# Reading mutations in an antibody Fv against a bacterial DUF1883 domain-containing protein

Target, a bacterial DUF1883 domain-containing protein: MQHIHAREWLDAGNRVRVDCDHQCNVLVMDDHNYSLYRRGQSFRHFGGFFKRLPAVVSVPNGGNWNTVIDLGGGRANIRYAINYLN

Starting Fv, numbered sequentially along each chain: VH: QVQLVESGGGVVRPGRSLRLSCAASGFTFSDYNMNWVRQAPGKGLEWVAYISSVWNVKYYRDSVKGRFTISRDDSKNTLYLQMNSLRTEDTAVYYCARDKLVPTPDGFAYWVMDVWGLGTTVTVSS VL: DIVMTQSPLSLSVTPGEPASISCRSSQSLLYNKVYNLLDWYLQKPGHSPQLLIYLASNRFSGVPDRFSGSGSGTEYTLKISRVEAEDVGVYYCMQSLDIKLTFGQGTKLEIK

Backbone model:
């Protein structure tokens, strides 16, 4: 599935804020689960489907976190921004 | 090498059915949304139908709604167009095209048809 | 539906000379005050279409820099600074603002 992807080092309790002008899946996952996501295998993530944006998703641990914006099948052209909050 | 190859075209009478296939190779087909676009003899391009990857969301031009069905089989890397109740105005070369998401540096993501198939000819005549 | 109108419908150009093709839409293709949702395709003789320009002015990968796009709102232009023999074919503009994609009627470019 084609998606927007950003990878960032975050501390425990940091938050990812996603602004988007279209409903979408906003998924936040570690490197292991991102590799599973890319292969179409079962994976674990934070976030989910957001009918309304912005989405704010917290991470539980320090580490590299992958934010995915996934359009779920619509042919939407989208304006988006990914920001990180302490 | 990325490639799309259509098949299943032919000559049929009005009211009959045809099923077109589009075989994909050189890329992960299940990642891509797909389109059918047609071109009547001596005429321009006309979009026909769209299907998303995972969710199988479908859109059609108005003139084919209820007659044509777009579908896909990701295990066979194949896109389909089932064309029922064919009319003479459906006579065309039919192309499949993959839909690619192109992000821009300023936070805009846009879809383009970056790879097109070779085309298959459908002729509907009495 | 958004109607796309091209002019001219046919164009004959001496090699090395410039060419200009216009495309007009029945409504503005401007999105979010910034993005013009118009693409240009080329169909060479005997071939399927290929993408040239997206978002009015961005050259797609592998497209020579003699191709350029401009315009905004309802008026768009494709320019070829120096026409070459390989540029022969039919040029189509396409709007991507509406999910029901629509093309212009095409402009046939020939070498004189």

Every structure here, and every gain or loss in binding, is a computational estimate rather than a measurement.

## Variant 1

Can we order heavy Trp111 to Tyr without worrying about losing binding?

Result: No, predicted binding drops sharply. In CDR-H3, Trp111 rests against target Gln2, Leu71 and Arg75 and hydrogen-bonds to the Ala76 backbone, while its own backbone bonds to target Arg75 and Asn77. The variant has no reliable pose. Tyrosine is aromatic too, but probably cannot match the indole's breadth or the position of its NH.

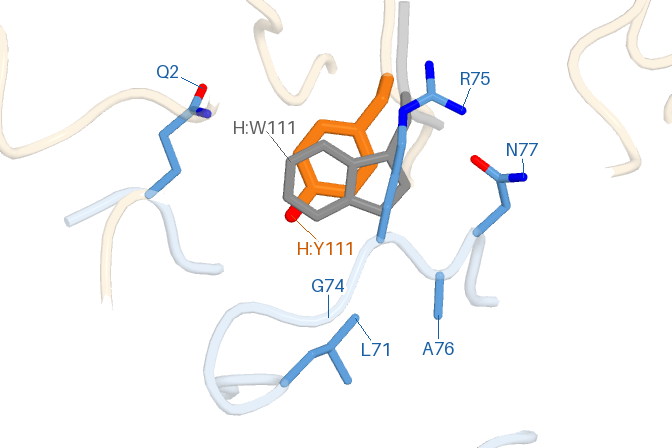
Heavy Trp111 (gray) to Tyr (orange), with target residues including Gln2, Leu71, Arg75 and Ala76 in blue. These views use one predicted model apiece and draw its polar contacts as dashes; the description keeps to bonds found in a majority of the models.

## Variant 2

Would you keep or drop a variant with heavy Asp31 to Ile, Asn33 to Phe and Thr104 to Gly?

Result: Drop it; predicted binding suffers. Asp31 in CDR-H1 hydrogen-bonds to the backbone of target Met1, which an isoleucine side chain cannot do. Heavy Asn33 and Thr104 only graze target Gln2 and Tyr80, respectively. The new pose is uncertain, and no single mutation can be blamed.

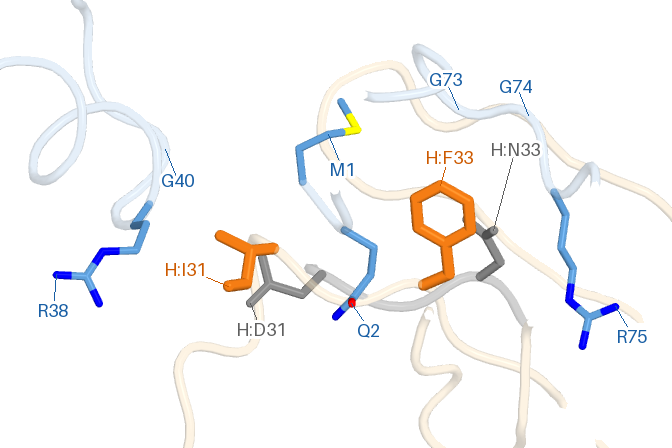
Heavy Asp31 to Ile and Asn33 to Phe, with target Met1, Gln2 and Arg75.

## Variant 3

Does heavy Ala109 to Leu make this Fv a weaker binder?

Result: Yes, it is predicted to be much weaker. Ala109 in CDR-H3 nestles against target Ile4 and Tyr80 and pairs backbone to backbone with Ile78. The variant cannot be placed with confidence; leucine may be too bulky to let those backbones meet.

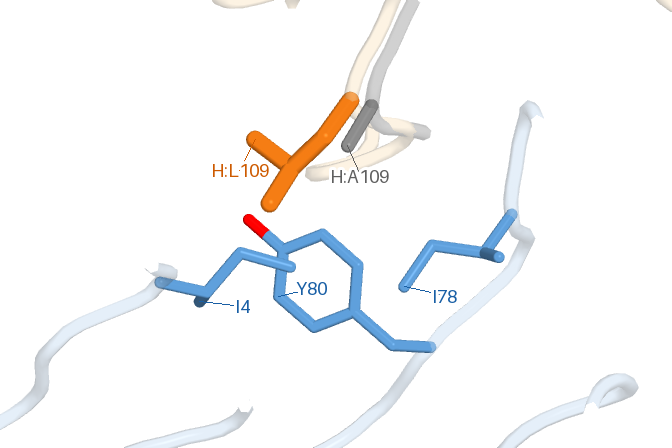
Heavy Ala109 to Leu, overlaid on the earlier pose with target Ile4, Ile78 and Tyr80.

## Variant 4

Do heavy Val57 to Lys and Leu101 to Asp weaken the interaction?

Result: Yes, the modelled interaction weakens greatly. Val57 in CDR-H2 touches target Gly73, while Leu101 in CDR-H3 meets target Gln2 through packing and a backbone hydrogen bond. No dependable pose emerges. Both mutations put charge where a nonpolar group packs, which may carry a cost in shedding water.

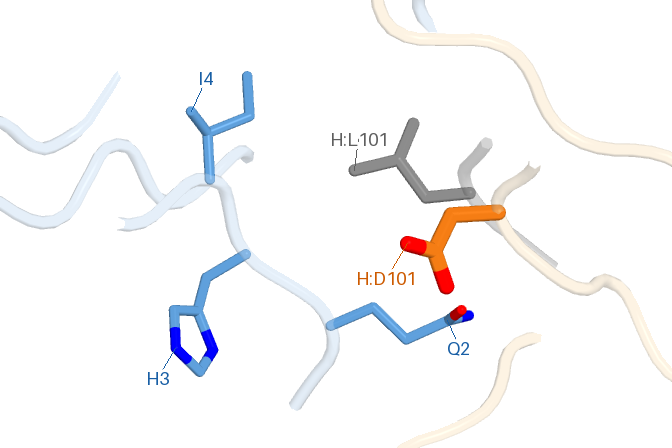
Heavy Leu101 to Asp, overlaid on the earlier pose with target Gln2, His3 and Ile4.

## Variant 5

Is heavy Trp111 to Asp with light Ile99 to Tyr worth synthesizing for tighter binding?

Result: No, it is expected to bind far worse. Both original side chains lie against target Arg75, with light Ile99 reaching from CDR-L3. The new contacts are unresolved, but losing a large ring and adding bulk elsewhere plausibly disrupts the arginine's surroundings.

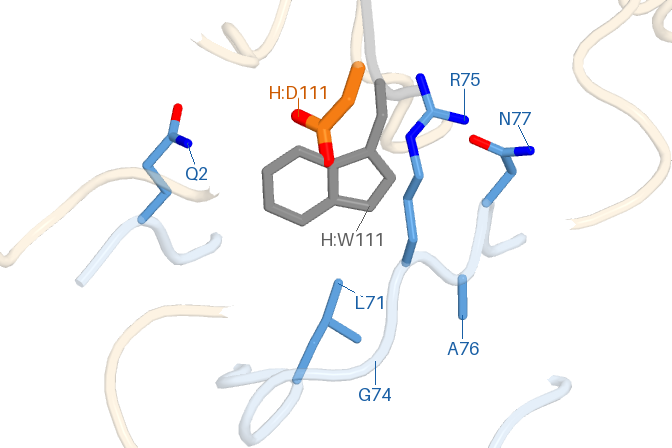
Heavy Trp111 to Asp, overlaid on the earlier pose with target Gln2, Leu71 and Arg75.

## Variant 6

Is heavy Gly107 to Leu with heavy Val112 to Ala neutral for binding?

Result: No, it is predicted to be highly detrimental. Within CDR-H3, Gly107 shares a backbone hydrogen bond with target Tyr80, whereas Val112 scarcely reaches target Arg75. The variant finds no convincing pose. Glycine may allow a loop shape that leucine resists, although the two mutations are not separated.

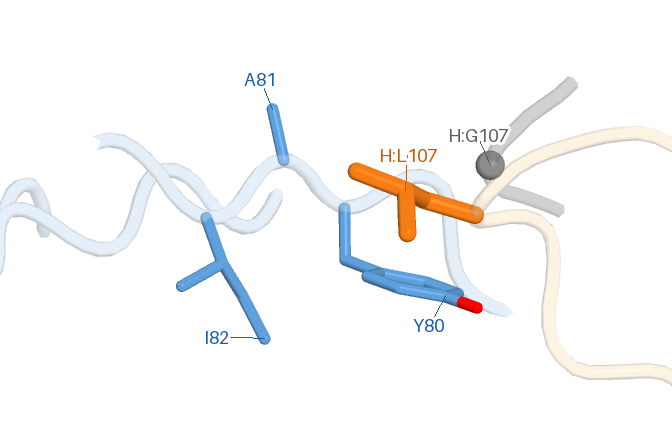
Heavy Gly107 to Leu, overlaid on the earlier pose with target Tyr80, Ala81 and Ile82.

## Variant 7

Can we safely order heavy Asp31 to Phe on its own?

Result: No, binding is expected to drop. Asp31 lies against target Met1, bonds to its backbone and also pairs backbones with target Gln2. The variant's placement is uncertain. Like isoleucine earlier, phenylalanine lacks a side-chain hydrogen-bond acceptor, suggesting that polarity matters here.

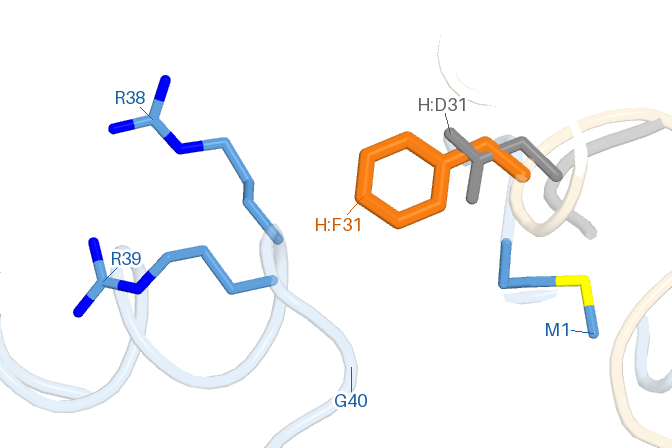
Heavy Asp31 to Phe, with target Met1, Arg38, Arg39 and Gly40.

## Variant 8

Would you keep the combination of heavy Val57 to Leu, Asp99 to Gln and Phe108 to Tyr?

Result: Drop it; computed binding suffers badly. Heavy Asp99 forms a salt bridge with target Arg75, heavy Phe108 covers target Asn77 and Ile78, and heavy Val57 meets target Gly73. Neutral glutamine cannot preserve the salt bridge, but with three mutations and no trustworthy pose, that is only one possible cause.

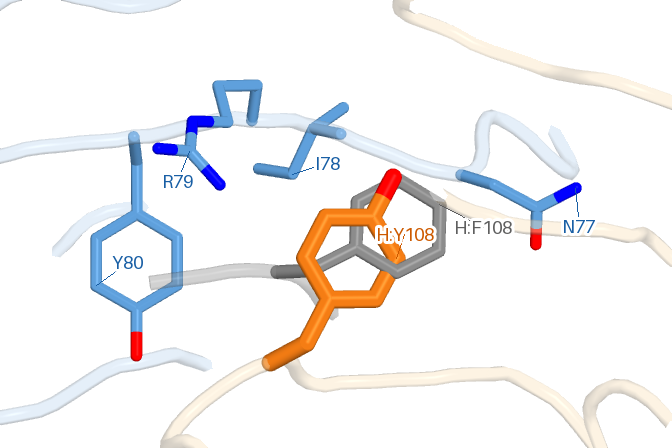
Heavy Phe108 to Tyr, overlaid on the earlier pose with target Asn77 through Tyr80.

## Variant 9

Do heavy Leu101 to Asn and Phe108 to Thr give a weaker binder?

Result: Yes, far weaker by prediction, so the starting Fv remains the working design. Leu101 presses against target Gln2, and Phe108 against target Asn77 and Ile78. Smaller, more polar replacements probably give up packing at both CDR-H3 sites, though there is no reliable pose to confirm it.

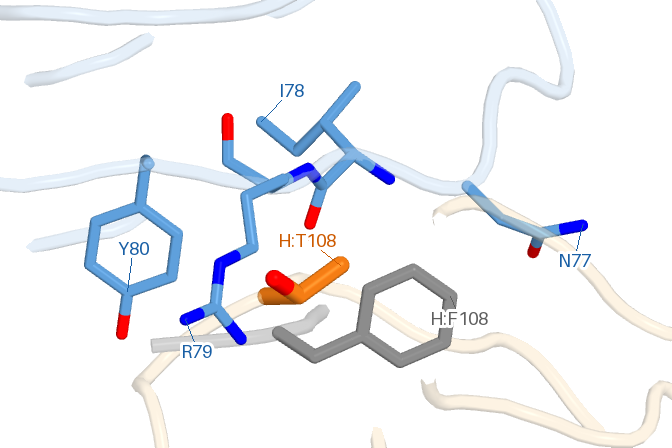
Heavy Phe108 to Thr, overlaid on the earlier pose with target Asn77 through Tyr80.

## Variant 10

Does light Ser96 to Asn weaken the interaction?

Result: No, the predicted interaction tightens greatly, and this becomes the working design. At this CDR-L3 position, both residues hydrogen-bond to target Arg75 and, through their backbone, to target Asn77.

The differences lie elsewhere. Heavy Pro103 now meets target Ile4, and the heavy Gly107 backbone bonds to target Arg79. Packing is lost between heavy Asp99 and target Arg75, and between heavy Trp111 and target Leu71. The longer amide may let the interface settle differently, but these contacts do not clearly explain so large a gain.

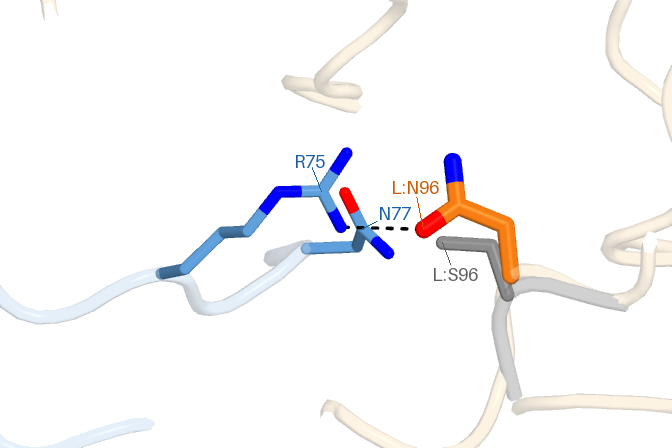
Light Ser96 to Asn, with target Arg75 and Asn77.

## Variant 11

Is heavy Pro103 to Ile worth making if we want tighter binding?

Result: Yes, predicted binding improves, and the mutation joins the working design. Proline in this CDR-H3 position contacts target Ile4; isoleucine reaches both Ile4 and Tyr80. Its branched hydrocarbon probably covers these hydrophobic strand residues more fully. Light Tyr31 also gains packing against target Asp21.

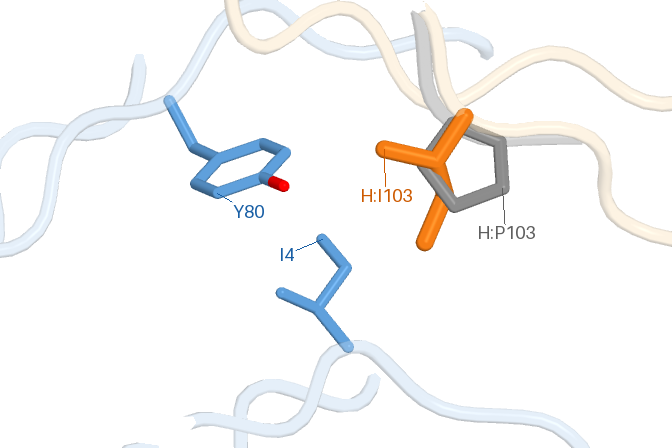
Heavy Pro103 to Ile, with target Ile4 and Tyr80.

## Variant 12

Are heavy Ser52 to Ile, heavy Phe108 to Tyr and light Tyr31 to Phe together a neutral change?

Result: No, they are computed to be very damaging. Heavy Ser52 sits against target Gly73, heavy Phe108 spans target Asn77 to Arg79, and light Tyr31 hydrogen-bonds to target Asp21. No credible pose results. Crowding or the lost light-chain hydroxyl could contribute. Heavy Tyr108 again accompanies a large loss, but in neither case is it tested alone.

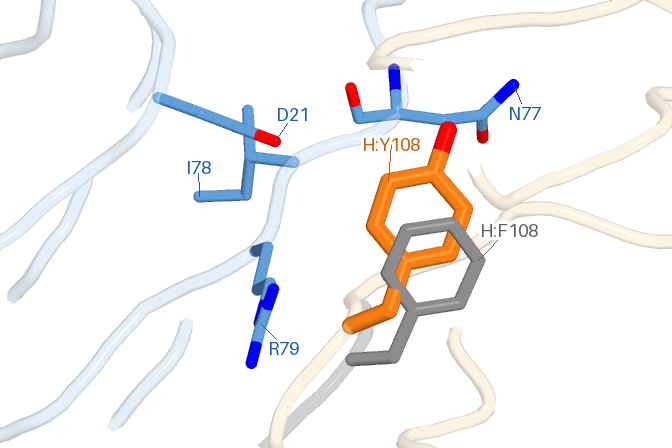
Heavy Phe108 to Tyr, with target Asp21, Asn77, Ile78 and Arg79.

## Variant 13

Can we order heavy Trp111 to Asp alone without risking binding?

Result: No, predicted binding falls steeply. In the working design, Trp111 still lies against target Gln2 and Arg75 and hydrogen-bonds to Ala76 and Asn77. Aspartate, like tyrosine, leaves the pose unresolved, suggesting that this site needs the indole itself.

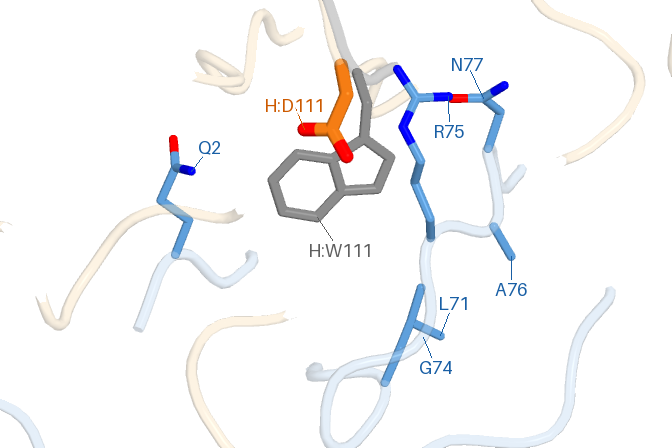
Heavy Trp111 to Asp, overlaid on the earlier pose with target Gln2, Arg75, Ala76 and Asn77.

## Variant 14

Would you keep or drop heavy Tyr50 to Trp, Val57 to Arg and Tyr59 to Trp?

Result: Keep them; modelled binding improves, and all three CDR-H2 mutations enter the working design. Trp50 still packs against target Arg75 but loses tyrosine's bond to the Gly73 backbone. Heavy Arg57 only brushes target Leu71 through Gly74, where valine rests on Gly73. Heavy Trp59 has no lasting contact, where tyrosine skims target Gly74 and Arg75.

Meanwhile, light Tyr31 gains a bond to the backbone of target Asn77, and light Leu101 loses its packing against target Arg75. These trades do not readily explain the improvement.

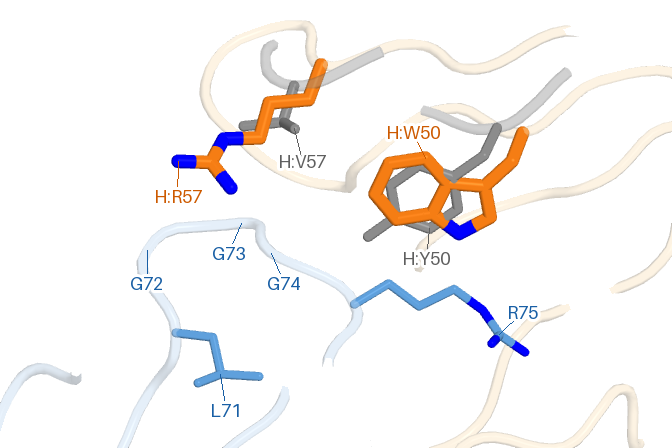
Heavy Tyr50 to Trp and Val57 to Arg, with target Leu71 through Arg75.

## Variant 15

Do heavy Trp111 to Asp and light Asn96 to Asp make the Fv a weaker binder?

Result: Yes, the prediction is for much weaker binding. Both original residues engage target Arg75 and Asn77. Acids might seem natural partners for arginine, yet no secure pose appears. Losing the tryptophan is probably enough to account for this, so the effect of light Asp96 remains unknown.

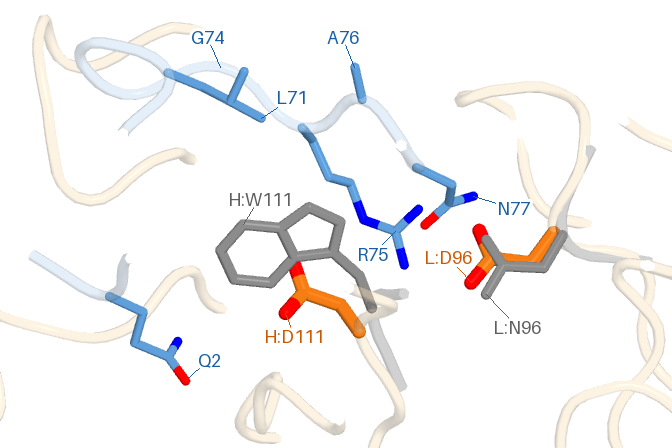
Heavy Trp111 to Asp and light Asn96 to Asp, overlaid on the earlier pose with target Gln2, Arg75 and Asn77.

## Variant 16

Do heavy Trp59 to Tyr and light Tyr31 to Lys weaken the interaction?

Result: No, the computed interaction tightens, and both are carried forward. In CDR-L1, Lys31 replaces a hydrogen bond to target Asp21 with a salt bridge and keeps the bond to the Asn77 backbone. Neighboring light Asn32 now bonds to target Asp21 and touches Arg79. Neither residue at heavy 59 makes a steady target contact, so charge pairing is a plausible explanation, though the mutations are not tested separately.

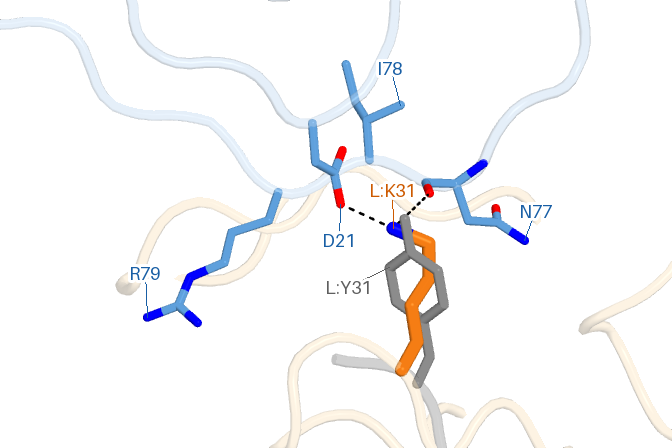
Light Tyr31 to Lys, with target Asp21, Asn77 and Arg79.

## What does this target want from a binder?

Variant 16 ranks best overall, with a confidently modelled interface and far better predicted binding than the start. It carries heavy Trp50, Arg57 and Ile103, and light Lys31 and Asn96.

Final Fv: VH: QVQLVESGGGVVRPGRSLRLSCAASGFTFSDYNMNWVRQAPGKGLEWVAWISSVWNRKYYRDSVKGRFTISRDDSKNTLYLQMNSLRTEDTAVYYCARDKLVITPDGFAYWVMDVWGLGTTVTVSS VL: DIVMTQSPLSLSVTPGEPASISCRSSQSLLKNKVYNLLDWYLQKPGHSPQLLIYLASNRFSGVPDRFSGSGSGTEYTLKISRVEAEDVGVYYCMQNLDIKLTFGQGTKLEIK

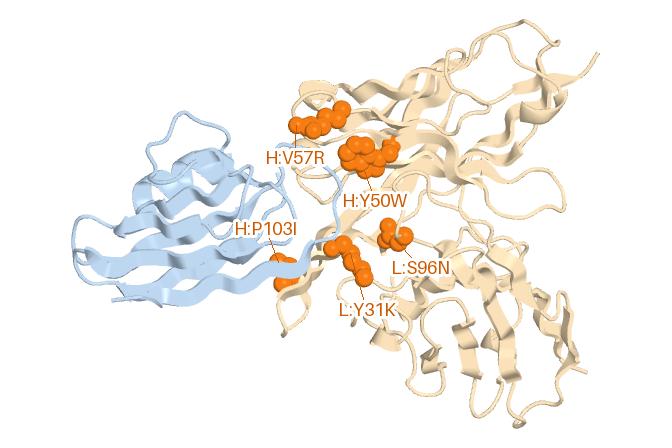
The whole final complex, with the target pale blue, the Fv pale orange and side chains that differ from the start as orange spheres.

The predictions favor a CDR-H3 that pairs its backbone with target Ile78 and Tyr80, using small residues at heavy 107 and 109. Around these, they favor nonpolar packing: heavy Leu101 against target Gln2, heavy Ile103 over target Ile4 and Tyr80, and heavy Phe108 along target Asn77 to Arg79. Tryptophan at heavy 111 is the best-supported preference.

In the favored model, target Arg75 is surrounded by the rings of heavy Trp50 and Trp111, the charge of heavy Asp99, the amide of light Asn96, and nonpolar light Ile99 and Leu101. Light Lys31 offers a positive charge to target Asp21, while heavy Asp31 and Arg57 bond to the target backbone at Met1 and Gly72. Support for heavy Trp50, heavy Arg57 and light Lys31 comes only from combined mutations.

The predictions argue most directly against replacing heavy Trp111, adding bulk at heavy 109 or making heavy 31 hydrophobic. Less directly, they discourage enlarging heavy Gly107, neutralizing heavy Asp99 or making heavy 101 and 108 more polar.